User: The target is bacterial selenium-dependent molybdenum hydroxylase 1, possibly a single domain: MIRFKLDGAPREYAGDPGGSLLRWLRDEAGVTGVKDGCSPQAACGCCTVEVGGKAVLSCVTSMSQVAGKDVATLESIPAPA

The starting antibody Fv, numbered sequentially along each chain, is: VH: EVQLVESGGGLVQPGGSLRLSCAASGFTISKYNIHWVRQAPGKGLEWVSAILSKTGPTYYADSVKGRFTISRDNSKNTLYLQMNSLRAEDTAVYYCAREDSSSWAYSTYLKVWGQGTLVTVSS VL: DIQMTQSPSSLSASVGDRVTITCQASQDGVITANWYQQKPGKAPKLLIYDANKLNTGVPSRFSGSGSGTDFTFTISSLQPEDIATYYCQQSVMTPLTFGQGTKVEIK

Here is the predicted structure of the unmutated complex.
């Protein structure tokens, strides 16, 4: 079990600590704005989210790496002016 | 008043089995994540197992995985720890503890503790 | 797994002294730690949760601070009844883990 926040909401993850953040976002959390076009090679930025205030590629980020952190999707991040 | 009371500890031989109980009063046990935490004599606290609220996924420390089983009987408002294939290193006081939280995920903590029940594994 | 490393393992101080205990997580992103007090023969008692929040009924001489990997627990003026072992704990990931404990004694 891993606890973190997604777009300000508390979440608990009950799966494998090595599980993919991208796959969890798409399959369990319903966040479909992230794409699997470069997983697991991380060759593009289509799977980018913020974890702990830093941009990361969700396609190469494990669920254990988000423990205790804030995950922010591009859908919740205000666009730069 | 919110209370947890452990029972079922005792002396058991290596390889034996024992079932601990944790009776809850003043709250509905299925609404909370409940944990077992143990402490060997003169040693620190070691997390053993948890069962999550409602439908209850279960988790175990590697040292007990495959040997211990946590369960809950909602009709009796009671948590159990079935301990099989006991070893000398399982000798400890066993506490059950209720996890409380604030409105945010990072504010979980073990607020309500039982008094503990002693398990001694010895020839 | 997240290891919590507590320092020191024991300390001895006079009544009225400021006491500081540190706790370090083995992994970035542990943004909260809990602190428990345990007196001999008793169950642990929650003092501090979410790194810096006092549990109900806990004296204000107890405080906590820190984030990320480094957490600090402070008793601003040690009292005789504060003789105990203190544990830090992370609860963001199973297995939940405690520090090794710090035994606090009066000189």

All structures and binding effects here are computed rather than measured.

What happens with heavy-chain S101K and light-chain V30D?

Expert: This mutant ranks about level with the start, which remains the working design. Neither antibody has a reliably predicted position on the target, so contacts cannot be compared.

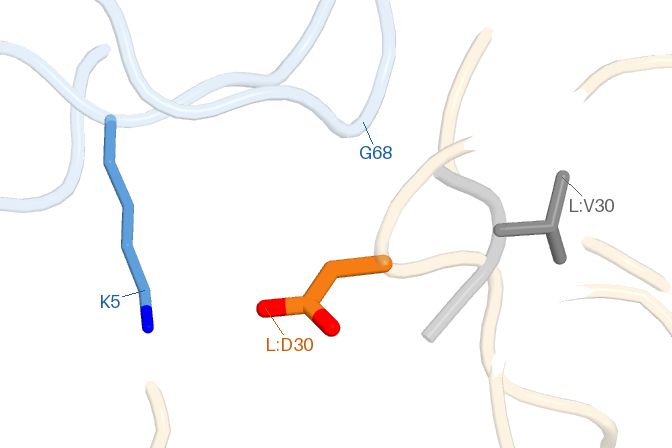
Light-chain V30D near target K5 and G68, with the old binder overlaid on the new pose, the old side chain gray, the new orange and target residues blue. Each close-up shows one of several predicted models, with close polar atoms joined by dashes; only those that persist from model to model count as bonds in the text.

User: What about light-chain D28E and I31D?

Expert: The pair ranks worse and is dropped. One acid lengthens and another replaces a hydrophobic residue, but with docking still uncertain, no contact explains the decline.

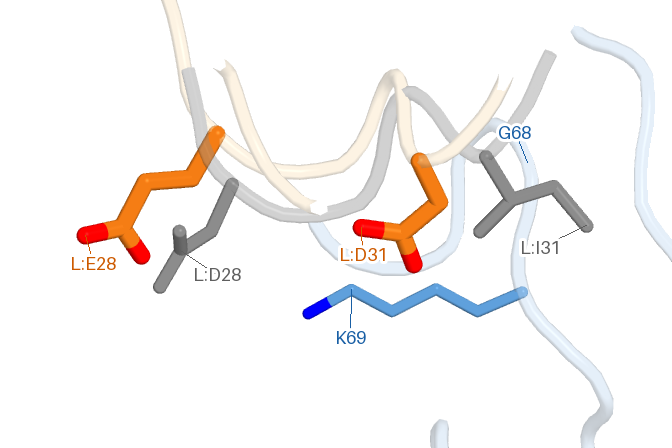
Light-chain I31D and D28E with target G68 and K69.

User: And heavy-chain Y59W with S103T?

Expert: It underperforms in silico, so the start stays. Both side chains grow, in CDR-H2 and CDR-H3 respectively, and there is still no dependable interface to interpret.

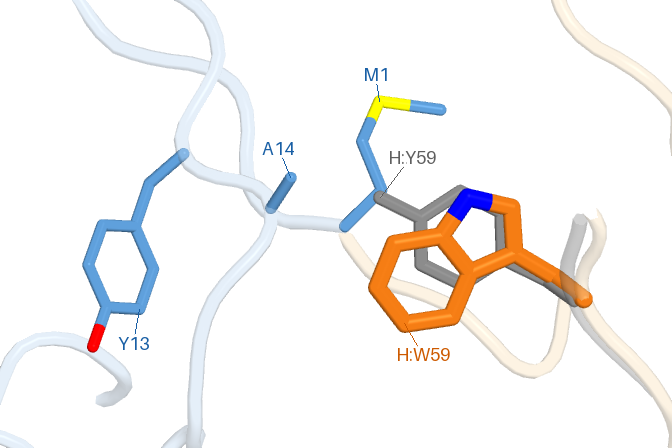
Heavy-chain Y59W with target M1, Y13 and A14.

User: How do heavy-chain N33D and Y59F fare with light-chain S91T?

Expert: They rank better, giving a new working design, and a credible complex appears. Heavy-chain D33 in CDR-H1 forms a salt bridge with target R3, though it also lies near the like-charged target E12. Heavy-chain F59 rests against the nonpolar target M1 and A14, and the backbone of light-chain T91 hydrogen-bonds to target R3. Charge pairing and hydrophobic packing plausibly help, but no single replacement can take the credit.

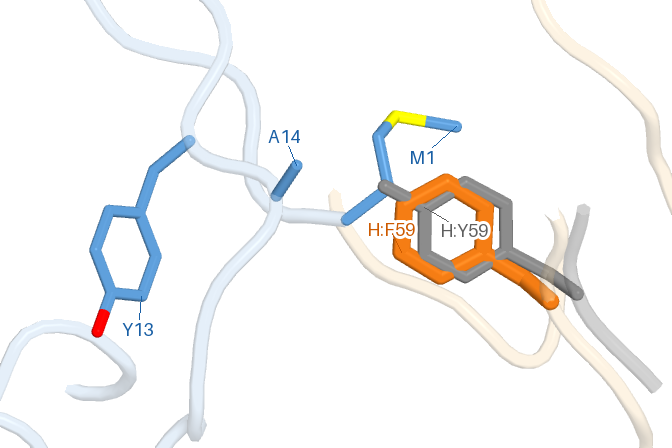
Heavy-chain Y59F with target M1, Y13 and A14.

User: What do light-chain T91D, T94V and L96F do?

Expert: They rank far worse than the working design and are discarded. Beforehand, in CDR-L3, T91 bonds to target R3, T94 packs and hydrogen-bonds with target M1, and L96 just grazes that methionine. Afterwards the antibody cannot be placed reliably. Valine lacks the hydroxyl that light-chain T94 offers the target backbone, which may contribute.

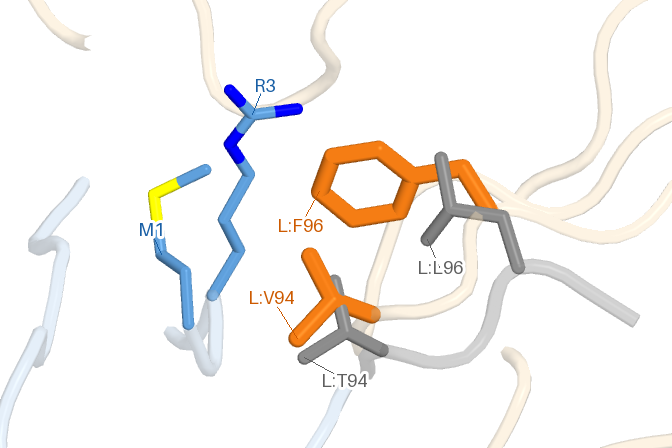
Light-chain T94V and L96F with target M1 and R3.

User: How about heavy-chain P57I with light-chain V30N and M93I?

Expert: This mutant ranks worse and is not kept. In the working design, heavy-chain P57 lies against target A14, light-chain M93 nestles among target I2, S64 and A67, and light-chain V30 has no consistent partner. The mutant's docking is uncertain. Branched isoleucine may fit less well than flexible methionine, though the other replacements could equally be responsible.

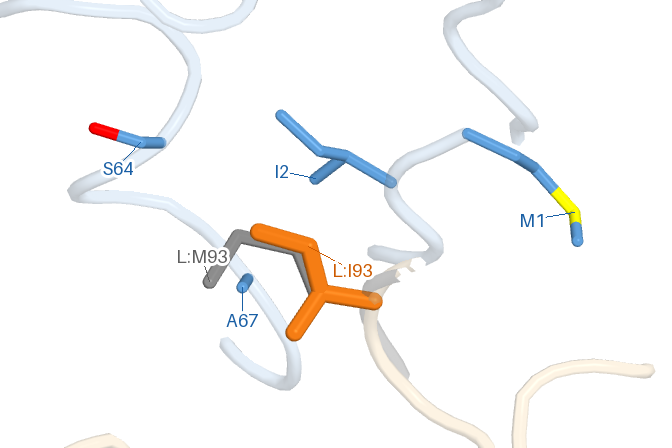
Light-chain M93I with target M1, I2, S64 and A67.

User: And heavy-chain W104D with light-chain A33L?

Expert: The pair outperforms the working design in silico, and both replacements carry forward. Neither position consistently touches the target before or after, so contacts do not explain the gain. An indirect effect on CDR-H3 or CDR-L1 shape is possible.

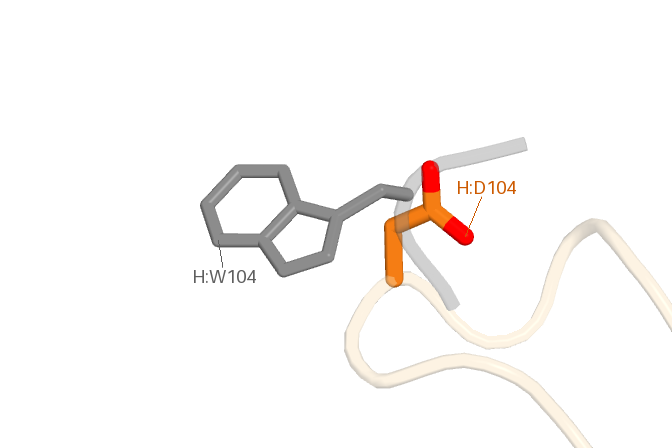
Heavy-chain W104D, with no target residue close enough to draw.

User: What comes of heavy-chain Y106L with light-chain D28P and T91V?

Expert: The ranking is far worse, so none is retained. Heavy-chain Y106 had covered target K5 and P10 and hydrogen-bonded to the backbone of target G8. Light-chain D28 had formed a salt bridge with target K69, and light-chain T91 a backbone bond to target R3. No trustworthy arrangement remains, perhaps because the aromatic ring, its hydroxyl and the acid disappear together.

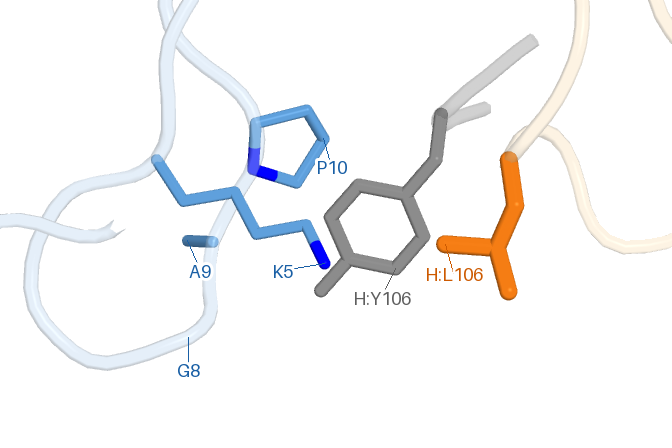
Heavy-chain Y106L overlaid on the earlier design's pose, with target K5, G8, A9 and P10.

User: What about heavy-chain T108S alone?

Expert: Serine ranks worse, so threonine stays. Both hydrogen-bond to target R3 from CDR-H3, but only threonine also packs against it. Since the sole difference is a methyl group, that close fit against the arginine probably matters.

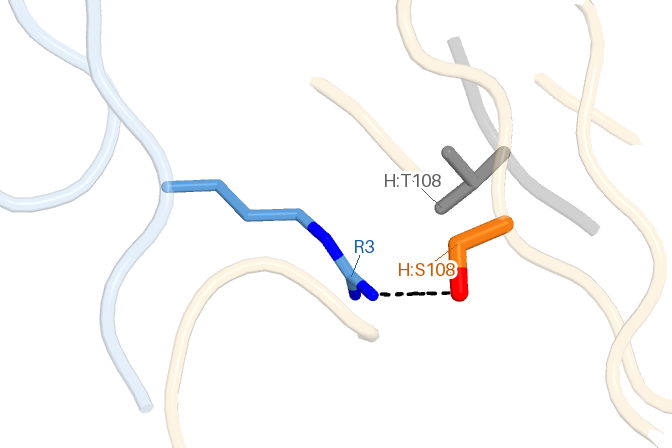
Heavy-chain T108S with target R3.

User: And light-chain V30D alone?

Expert: It ranks better and joins the working design. Where valine has no lasting contact, aspartate forms a salt bridge with target K5 and a backbone-to-backbone hydrogen bond with target G68. Packing shifts too: heavy-chain Y106 gains target R3, for example, while light-chain I31 leaves target G68. The same replacement brings no gain alongside heavy-chain S101K in the starting antibody, suggesting that it needs an established interface.

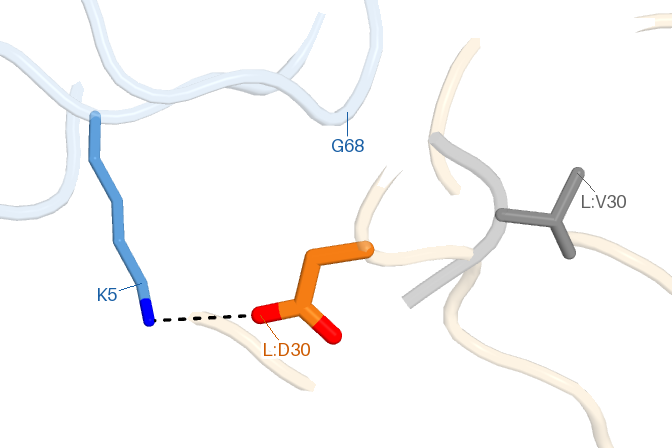
Light-chain V30D with target K5 and G68, the old binder overlaid on the new pose.

User: How does heavy-chain F59Y do with light-chain L96Y?

Expert: It underperforms in silico and is set aside. Either ring at heavy-chain 59 meets target M1 and A14. Light-chain Y96 packs against target M1, which leucine only brushes, and adds a hydrogen bond to target R3. Among other shifts, heavy-chain P57 loses target A14. With several changes looking favorable, the contacts do not clearly explain the result.

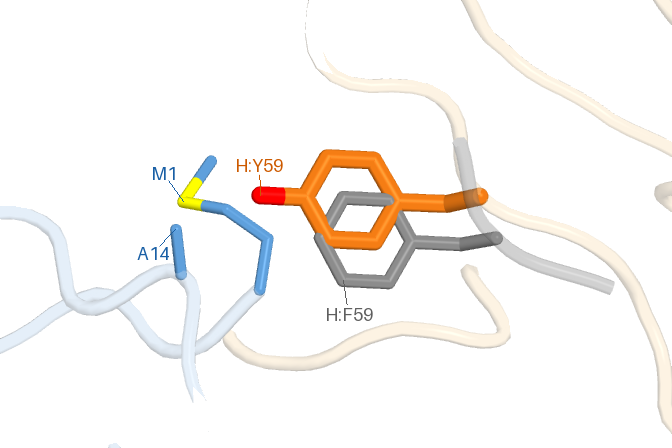
Heavy-chain F59Y with target M1 and A14.

User: What about heavy-chain F59I with light-chain D30H and V92W?

Expert: This mutant ranks far worse, and the working design stands. It removes the heavy-chain ring lying on target M1 and A14 and the light-chain acid paired with target K5. It also adds bulk at light-chain 92, where valine pairs backbones with target R3 and touches target G68. Lost contacts or crowding could explain why docking becomes unreliable.

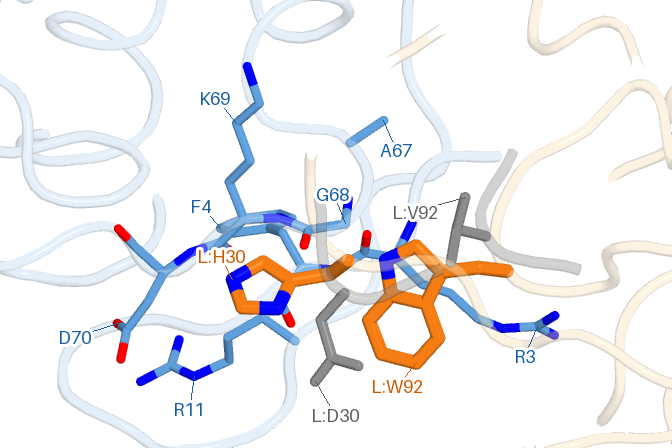
Light-chain V92W and D30H overlaid on the earlier design's pose, with target residues including R3, A67, G68 and K69.

User: And light-chain D30E with T94F?

Expert: These underperform by a wide margin in silico and are dropped. Light-chain D30 had engaged target K5 and G68, and light-chain T94 target M1, but the mutant has no well-defined placement. Glutamate keeps the charge with a longer reach, while phenylalanine trades a hydroxyl for bulk. Either might disturb the close approach of the backbones.

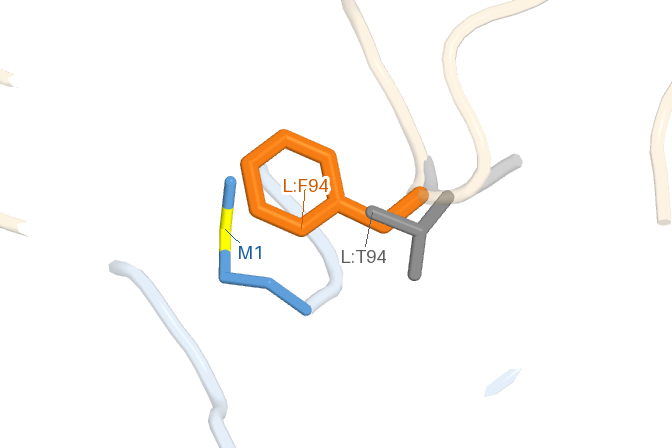
Light-chain T94F with target M1.

User: What happens with heavy-chain S101K and light-chain T32F?

Expert: Together they rank better and enter the working design. Neither old residue has a regular target partner. Now heavy-chain K101 forms a salt bridge with target E12, and light-chain F32 lies against target R3, as aromatic rings often do with arginine. Either may drive the gain, which comes even though light-chain D30 loses its salt bridge with target K5.

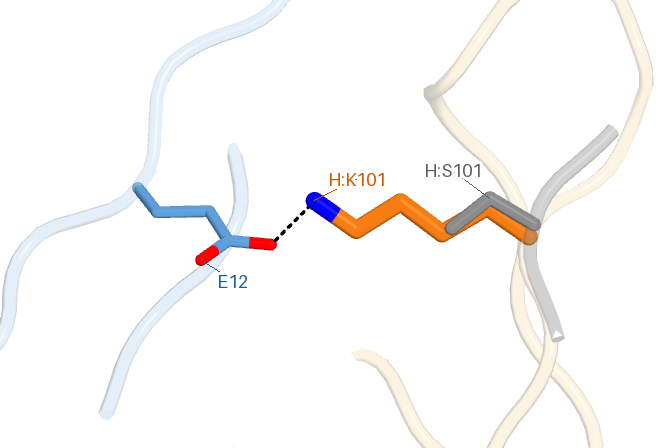
Heavy-chain S101K with target E12.

User: How about heavy-chain D33I with light-chain D30H and M93L?

Expert: That combination ranks far worse and is not adopted. Heavy-chain D33 had paired with target R3, light-chain D30 with the backbone of target G68, and light-chain M93 had contacted target I2, S64 and A67. The complex is now uncertain. Losing an acid beside the arginine is a plausible cause, but is not isolated.

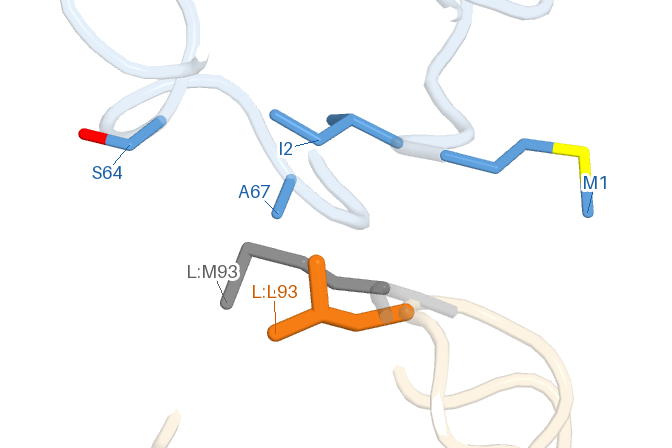
Light-chain M93L with target M1, I2, S64 and A67.

User: Which design is best overall, and what does this target want?

Expert: The working design, which ranks far better than the start and has a confidently predicted interface. It carries heavy-chain N33D, Y59F, S101K and W104D, plus light-chain V30D, T32F, A33L and S91T: VH: EVQLVESGGGLVQPGGSLRLSCAASGFTISKYDIHWVRQAPGKGLEWVSAILSKTGPTFYADSVKGRFTISRDNSKNTLYLQMNSLRAEDTAVYYCAREDKSSDAYSTYLKVWGQGTLVTVSS VL: DIQMTQSPSSLSASVGDRVTITCQASQDGDIFLNWYQQKPGKAPKLLIYDANKLNTGVPSRFSGSGSGTDFTFTISSLQPEDIATYYCQQTVMTPLTFGQGTKVEIK

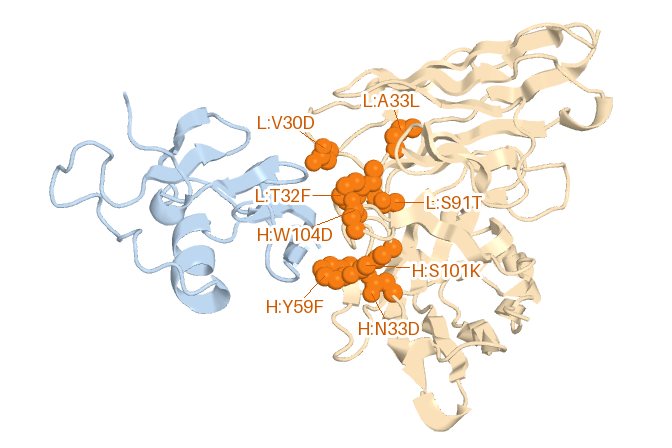
The whole final complex, with the target pale blue, the binder pale orange and side chains that differ from the start as orange spheres.

The predictions favor surrounding target R3 with acids at heavy-chain 33 and 99, threonine at heavy-chain 108 and an aromatic ring at light-chain 32. Further out, they favor complementary charges: heavy-chain K101 for target E12, and light-chain D28 for target K69.

Modelled packing comes from heavy-chain P57 and F59 at the target M1/A14 patch, heavy-chain Y106 over target F4, K5 and P10, and light-chain M93 against target I2, S64 and A67. Compact light-chain D30, V92 and T94 pair backbones with target G68, R3 and M1, respectively.

The predictions disfavor trimming heavy-chain T108 to serine. They also argue against bulky rings at light-chain 92 or 94, and against removing the contacting acids or heavy-chain aromatics, although those warnings rest on mutants with several replacements.